Mutating a nanobody against a Rhizobium etli endonuclease-like protein

The starting design was a nanobody modelled with all three of its binding loops against the restriction endonuclease type 2-like protein of Rhizobium etli.

Target sequence: MPHAPVPPQRRANARRMRKALTEAELKLWNELRAHRLMGLSFRRQMPIAGYIVDFACPSRRLIVEIDGSQHALAPNVPYDPIRTQRLQADGWTVLRFWNDDILRDIDNVCSHIIRIIGKDLP

Starting nanobody: QVQLQESGGGTVQPGGSLKLSCSAAPEIFHIVLNMGWFRQAPGQEREFVAGITLIGGRTYYADSVKGRFTISRDNAMNAVYLQMNSVKAEDTAVYYCAAGYSTSPSPSPDEYDYWGQGTQVTVSS

Predicted starting complex, target first:
């Protein structure tokens, strides 16, 4: 069991970040589920190329990831700089949205996804 | 086909101003989530200068240019601009336009999917 106590303020910050990320994930999933976006099938928490991605549309080789605001406050190191490269090498287009953009402007997020999907339509 | 094209480079005196433009092909501009500027001086690594998200319109600047440079976008022209004011000798570099698929901007060049050919900015007396 870990012995290094996390200060109360840091535990409270972690809970707030987890809640905001969960809320963004649910908000986006509500737009994607049940073929709601362009009649396409999106999957949640899908394993691809050794990673678990937030959302994927396999018929369009599209991955949608949500970045947390804690990542933006840690300017030194990206979360996993190889992750996007490996997913792209496996043939996927990877979109990343900051969780606050999903929470504050879901319509614009969805419009952008539609534009990317529509670029590849026959 | 040119996906990103920079323009507006040239020679400017210290303390002067210069405006760079980056035009994106329509098929690129409408699908990317950020655009920005990097620069590279001879013998140095490419460094982040400024970026703008295409959702939310948030701007980000390297500390070395804050207060002097302003990034903006023009959706009608499928373009972003870098207004360079109060330029210094150390601003001399090739400036590159870049674009990517993230609304979480990164100073790492590896996170950008599209690049222009670069435009030279020279600050000299």
């Amino acid at each position: 069991m870990p012995h290094a106590p996390v200060p109360p303020q840091r535990r409270a910050n972690a809970r707030r970040m987890r809640k905001a990320l969960t809320e963004a994930e649910l908000k986006l999933w509500n737009e994607l589920r049940a073929h709601r976006l362009m009649g396409l099938s999106f999957r949640r928490q899908m394993p691809i190329a050794g990673y678990i991605v937030d959302f994927a549309c396999p018929s369009r080789r599209l991955i949608v990831e949500i970045d947390g605001s804690q990542h933006a406050l840690a300017p030194n190191v990206p979360y996993d700089p190889i992750r996007t490269q490996r997913l792209q090498a496996d043939g996927w287009t990877v979109l990343r949205f900051w969780n606050d953009d999903i929470l504050r402007d879901i319509d614009n997020v969805c419009s952008h996804i539609i534009r990317i999907i529509g670029k590849d339509l026959p | 086909q040119v996906q990103l094209q920079e323009s507006g480079g040239g020679t400017v005196q210290p303390g002067g101003s210069l405006k760079l433009s980056c035009s994106a092909a329509p098929e690129i501009f409408h699908i990317v989530l950020n655009m920005g500027w990097f620069r590279q001086a001879p013998g140095q690594e490419r460094e982040f200068v400024a970026g703008i998200t295409l959702i939310g319109g948030r701007t980000y600047y390297a500390d070395s240019v804050k207060g002097r440079f302003t990034i903006s976008r023009d959706n009608a022209m499928n373009a972003v601009y870098l207004q360079m004011n109060s330029v210094k000798a150390e601003d001399t570099a090739v400036y590159y336009c870049a674009a990517g698929y993230s609304t979480s901007p990164s100073p790492s060049p590896d996170e950008y999917d599209y690049w222009g050919q670069g435009t030279q900015v020279t600050v000299s007396s």

Residues are numbered sequentially along each chain, without an antibody numbering scheme. All structures and all shifts in binding were computed, and none was checked by experiment.

In CDR1, the backbones of binder His30 and Val32 hydrogen-bonded to target Arg115 and His112 on a helix. Binder Ile31 lay against target Arg115, Ile116 and Lys119, and binder Leu33 against target Phe97 and His112. In CDR2, Ile55 also met the target's Phe97, while Arg58 rested on the target's Trp98 and formed a salt bridge with its Asp101. CDR3 followed a target strand, with binder Tyr101 and Thr103 making backbone hydrogen bonds to target Arg96. Each mutant of the nanobody was compared with the template, meaning the best design up to that point.

The first mutant combined Y101L, S106A and Y114W in CDR3 and was predicted to bind better. Like the tyrosine, binder Leu101 lay against target Leu95 and kept the backbone bond to target Arg96. Positions 106 and 114 made no lasting contact before or after, while binder Thr103 gained one with target Phe97. Leucine may suit its nonpolar neighbor, but no single mutation could be credited. This mutant became the template.

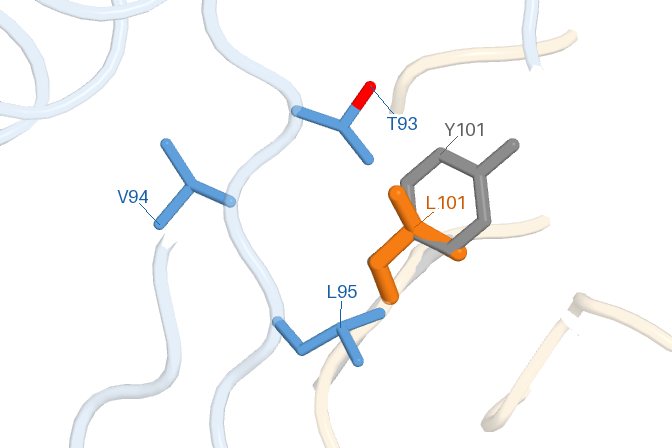
Y101L beside target Thr93, Val94 and Leu95, with the old side chain in gray, the new one in orange and target residues in blue. Only one of the repeated predictions is pictured each time, with dashes for its possible hydrogen bonds; only those that persist from model to model count as bonds in the text.

For S104A with E111T, both in CDR3, the predicted effect was strongly negative. Binder Ser104 had grazed target Asp67 and Trp98, and binder Glu111 had rested on target Tyr79. The mutant could not be placed reliably on the target, so the cost of removing the hydroxyl and of shortening the glutamate remained unclear.

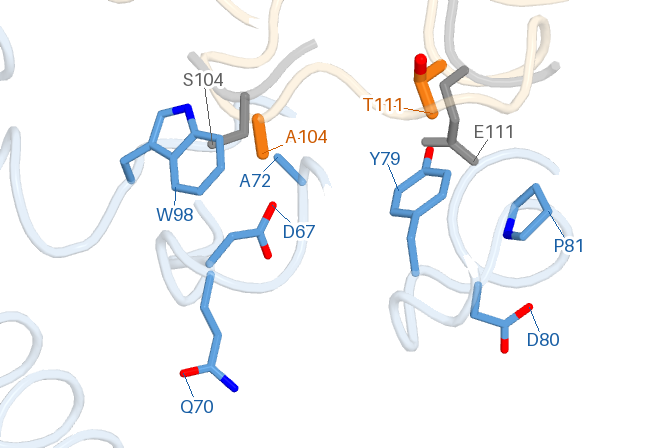
S104A and E111T with target Asp67, Tyr79 and Trp98.

The mutant carrying I55V, T103L and E111F ranked far lower. Again no dependable binding arrangement emerged. Valine shortened a CDR2 side chain that had reached target Phe97, Asp101, Asn108 and Val109, and phenylalanine replaced the glutamate beside target Tyr79. Leucine at 103 lacked the hydroxyl with which threonine had bonded to target Asp101 and the Trp98 backbone, a plausible contributor to the decline.

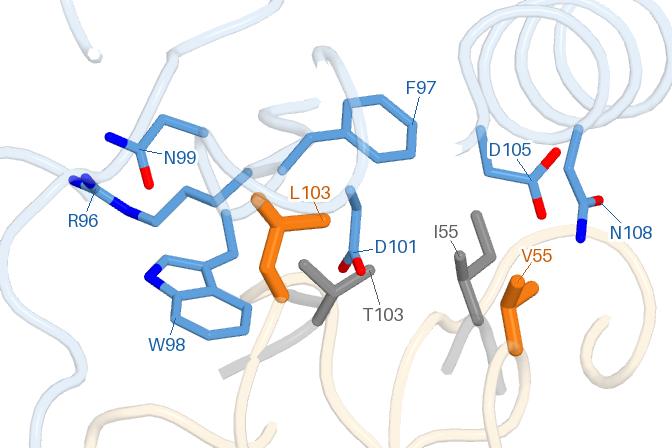
T103L and I55V, laid onto the earlier design's pose, near target Phe97, Trp98, Asp101 and Asn108.

Together, H30P, T103S and W114Y were computed to be unfavorable. Binder Pro30 kept the backbone bond to target Arg115 and added one to His112, but lost the histidine's packing against target Arg115 and Lys119. Binder Ser103 held the strand but made no bond to target Asp101, and the restored binder Tyr114 only brushed target Pro122. The lost contacts may have mattered, though the mutations were not separated.

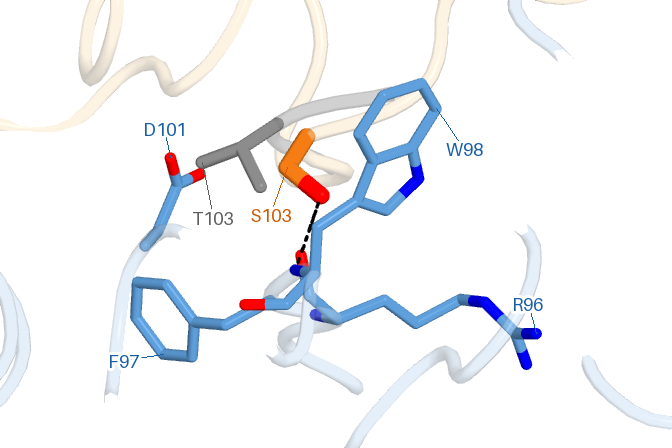
T103S among target Arg96, Phe97, Trp98 and Asp101.

The CDR3 combination S104D, D110G and E111D was predicted to bind much worse. It yielded no trustworthy model of the complex. Aspartate at 104 would put a negative charge near target Asp67, which might repel it. Glycine also removed a side chain that had skimmed target Pro81 and Gln85, and aspartate at 111 had less reach toward target Tyr79.

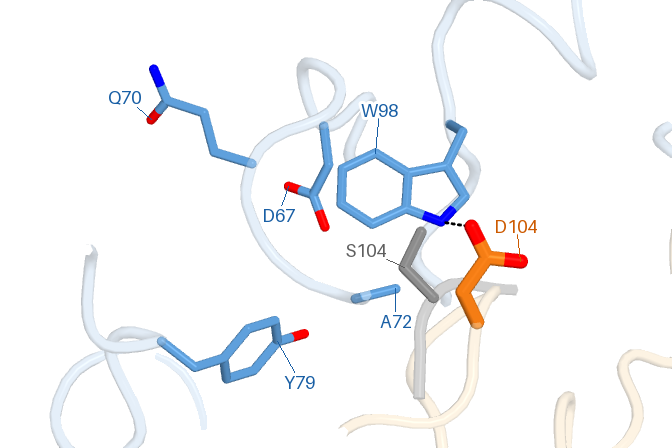
S104D near target Asp67, Gln70, Ala72, Tyr79 and Trp98.

Pairing L54S in CDR2 with T103S gave a mutant that ranked higher. Binder Ser54 lightly touched target His112, where leucine had made no stable contact. This time binder Ser103 preserved all of the threonine's interactions, including the bond to target Asp101. Binder Leu101 gained contact with target Ile116, while binder Ser102 lost contact with target Arg96. Serine could evidently do the threonine's job, although its effect depended on its companions or was outweighed by them. Both mutations entered the template.

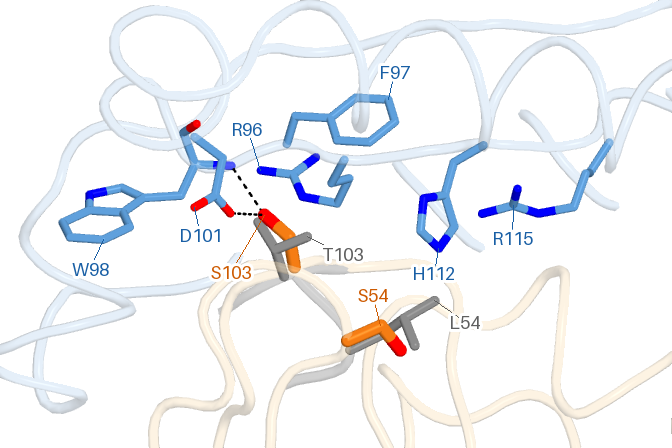
T103S and L54S with target Phe97, Trp98, Asp101 and His112.

The predicted effect of V32T, Y60W and S104L was negative. In CDR1, Thr32 grazed target His112 as valine had. In CDR2, Trp60 extended the tyrosine's contact with target Ala72 to Leu73. Binder Leu104 pressed against target His71, Ala72 and Trp98, which serine had only skimmed. The packing grew, so the contacts did not explain the result.

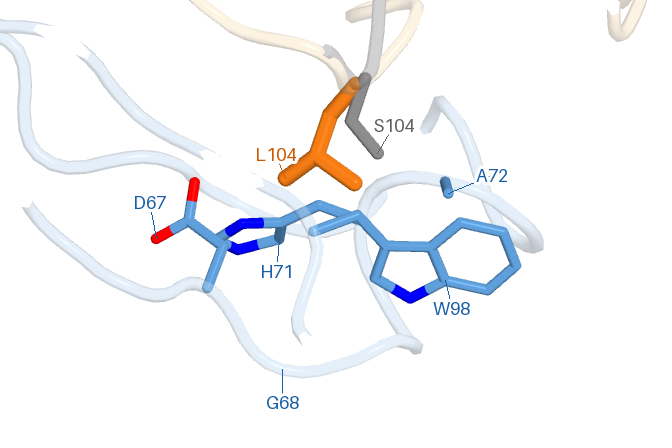
S104L beside target His71, Ala72 and Trp98.

A mutant with F29Y, L101Y and A106R was predicted to bind worse. Position 29 in CDR1 stayed clear of the target. Binder Arg106 formed a salt bridge with target Asp67, where alanine had merely brushed target His71, but the nanobody shifted. Binder Tyr101 kept its hold on target Leu95 and Arg96 without the leucine's contact to Ile116. The new charge pair was apparently not enough to offset the other changes.

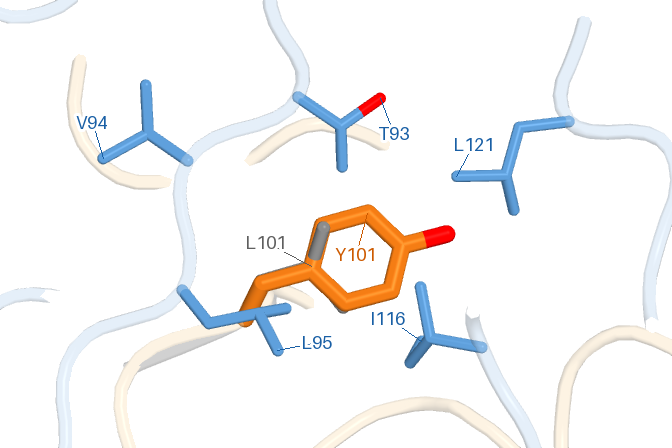
L101Y near target Leu95, Ile116 and Leu121.

I31Y and E111G together ranked lower. Binder Tyr31 still met target Ile116 and Lys119 and gained a backbone bond to His112, but it no longer lay against Arg115. Binder His30 lost its bond to target Arg115, binder Leu101 left target Ile116, and binder Gly111 retained only a faint contact with target Tyr79. The ring may have been too bulky for this spot on the helix.

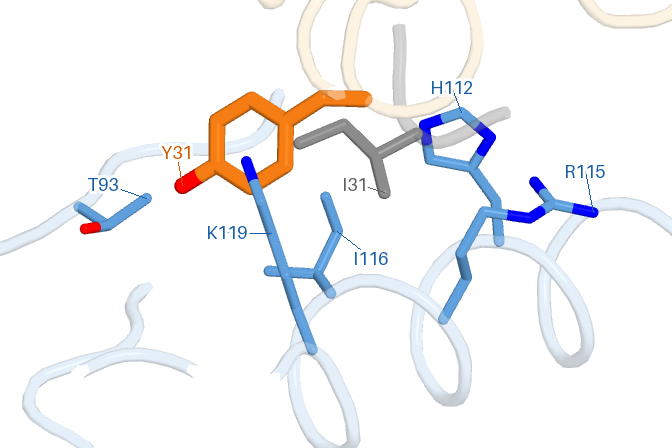
I31Y beside target His112, Arg115, Ile116 and Lys119.

The set I31W, Y60I and E111Y was computed to be unfavorable. Binder Tyr111 kept the contact with target Tyr79, whereas binder Ile60 lost the one with target Ala72. Tryptophan at 31 repeated the losses seen with tyrosine: binder residues 30 and 31 gave up their interactions with target Arg115, and binder Leu101 left target Ile116. The recurrence suggested that a large ring here unsettled its neighbors.

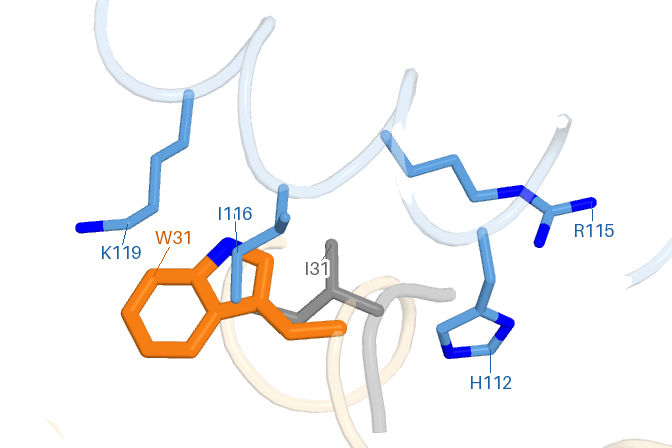
I31W beside target His112, Arg115, Ile116 and Lys119.

With R58I and L101I, the predicted effect was strongly negative. Binder Ile58 could not form the salt bridge to target Asp101 and hardly reached target Trp98. Binder Ile101 kept its backbone bond but exchanged target Leu95 and Ile116 for Val94. The nanobody shifted, and binder Asp113 lost its hydrogen bond to target Gln88. Either the missing charge or isoleucine's branching close to the backbone could have contributed.

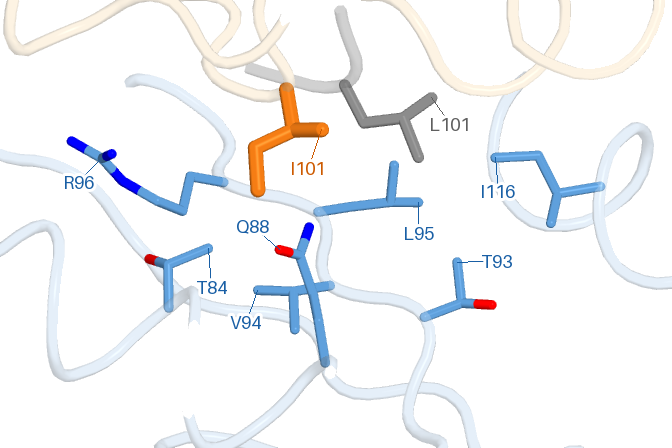
L101I near target Val94, Leu95, Arg96 and Ile116.

The mutant combining H30S, I31V and S102V was predicted to bind better. Binder Ser30 kept the bond to target Arg115, which required only its backbone. Binder Val31 retained the isoleucine's partners and added target Leu121, and binder Val102 settled against target Arg96, which serine had only grazed. Elsewhere, binder Gln3 in the framework and Ile28 in CDR1 reached target Pro122, and binder Trp114 met target Leu121. Smaller CDR1 side chains may have allowed a closer approach to the end of the target chain. This mutant became the template.

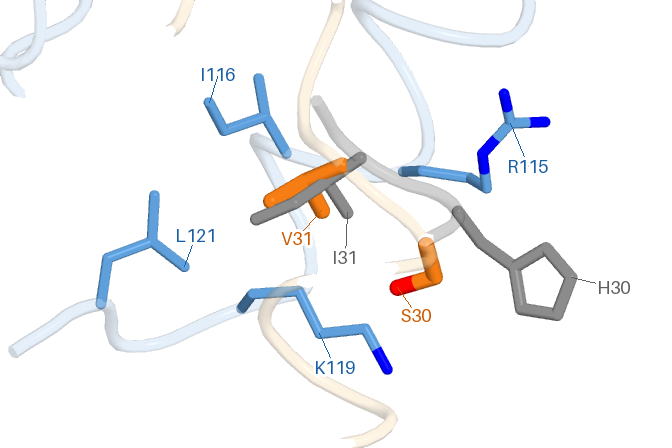
I31V and H30S with target Arg115, Ile116, Lys119 and Leu121.

L33F with R58Y ranked far lower. No reliable placement was found for this mutant. Phenylalanine might have crowded the site that leucine occupied against target Phe97 and His112, and tyrosine, like isoleucine before it, offered no positive charge to target Asp101.

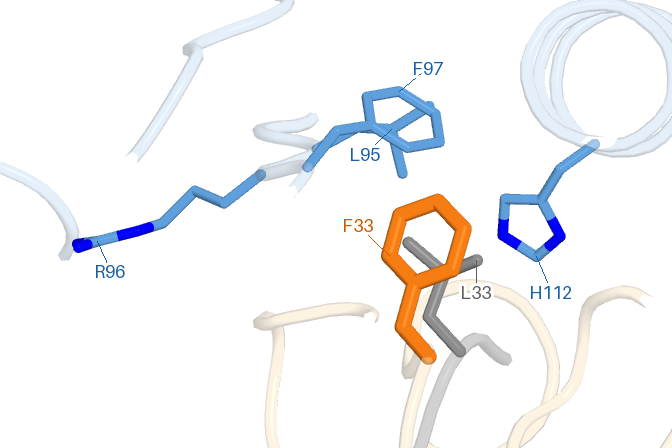
L33F near target Leu95, Arg96, Phe97 and His112.

Restoring the starting residues through V31I and L101Y was computed to be unfavorable. Both kept the template's contacts, with binder Tyr101 now reaching target Ile116 as well. The losses lay farther away, as binder Gln3 and Ile28 left target Pro122 and binder Trp114 left target Leu121. The extra bulk may have held that edge of the interface apart.

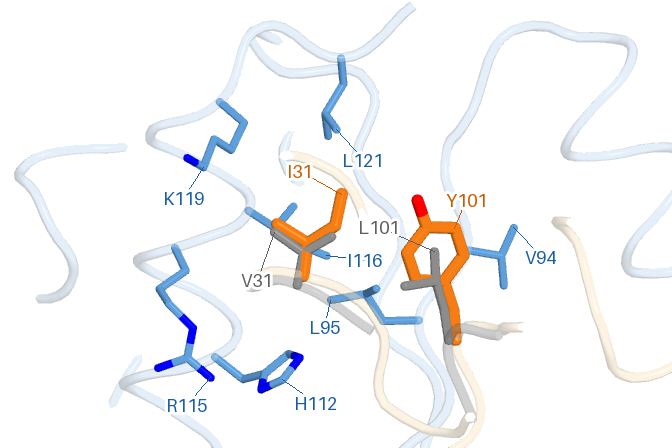
V31I and L101Y with target Leu95, Arg115, Ile116, Lys119 and Leu121.

A mutant bearing S30N and L101T was predicted to bind much worse. Binder Asn30 only skimmed the helix and lost the backbone bond to target Arg115. Binder Thr101 kept its interactions with target Leu95 and Arg96 and bonded to the Val94 backbone, but did not reach Ile116. The contacts with target Pro122 also disappeared. The new polar bond seemed a poor exchange for these losses.

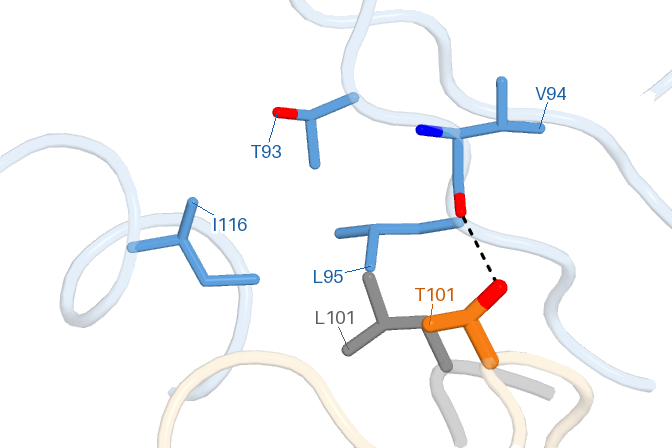
L101T beside target Thr93, Val94, Leu95 and Ile116.

V31P with L101K was computed to be highly unfavorable. The modelled complex was too uncertain to interpret. Proline could have distorted CDR1 where valine had lain along the target helix, and lysine would have brought a charge to the nonpolar patch formed by target Leu95 and Ile116.

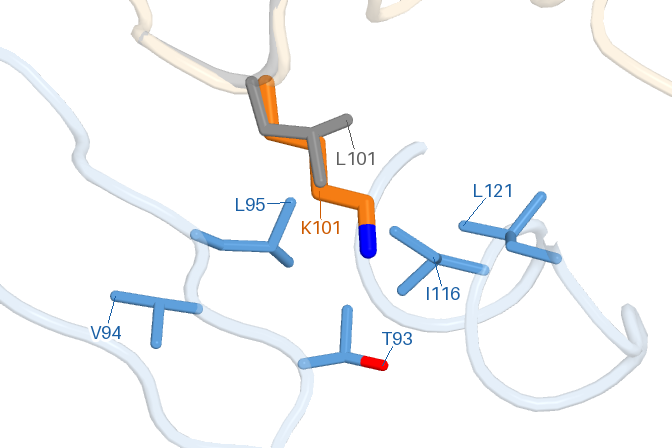
L101K, laid onto the earlier design's pose, near target Leu95, Ile116 and Leu121.

The best design overall was the template carrying H30S, I31V, L54S, Y101L, S102V, T103S, S106A and Y114W. It was predicted to bind far better than the starting nanobody, and its interface was modelled with confidence.

Final nanobody: QVQLQESGGGTVQPGGSLKLSCSAAPEIFSVVLNMGWFRQAPGQEREFVAGITSIGGRTYYADSVKGRFTISRDNAMNAVYLQMNSVKAEDTAVYYCAAGLVSSPAPSPDEYDWWGQGTQVTVSS

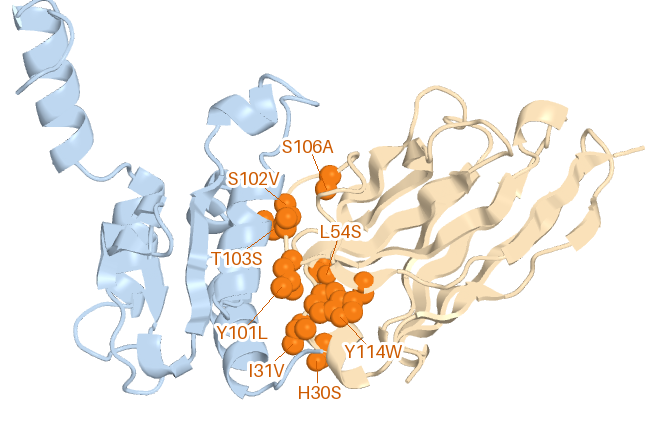
The final complex, with the target in pale blue, the binder in pale orange and side chains that differ from the start as orange spheres.

For this target, the predictions favored a CDR3 paired backbone to backbone with target Arg96. They favored leucine at binder position 101 against target Leu95 and Ile116, valine at 102, and a small hydroxyl side chain at 103 bonding to target Asp101 and the Trp98 backbone. Along the target's Arg115 to Lys119 stretch, they favored compact residues, serine at binder 30 and valine at 31, with binder Gln3, Ile28 and Trp114 meeting target Leu121 and Pro122. The best design also retained binder Leu33 and Ile55 against target Phe97, binder Arg58 paired with target Asp101, binder Ser104 against target Trp98, and binder Glu111 against target Tyr79 and in a salt bridge with target Arg96.

The predictions disfavored mutants with large rings or proline at binder 31, with aromatic, beta-branched or charged replacements for Leu101, without the charge at 58 or the hydroxyl at 103, or with substitutions at 104 or 111. Because mutations always came in groups, these preferences remained inferences. Added hydrogen bonds, salt bridges or packing did not by themselves ensure better predicted binding.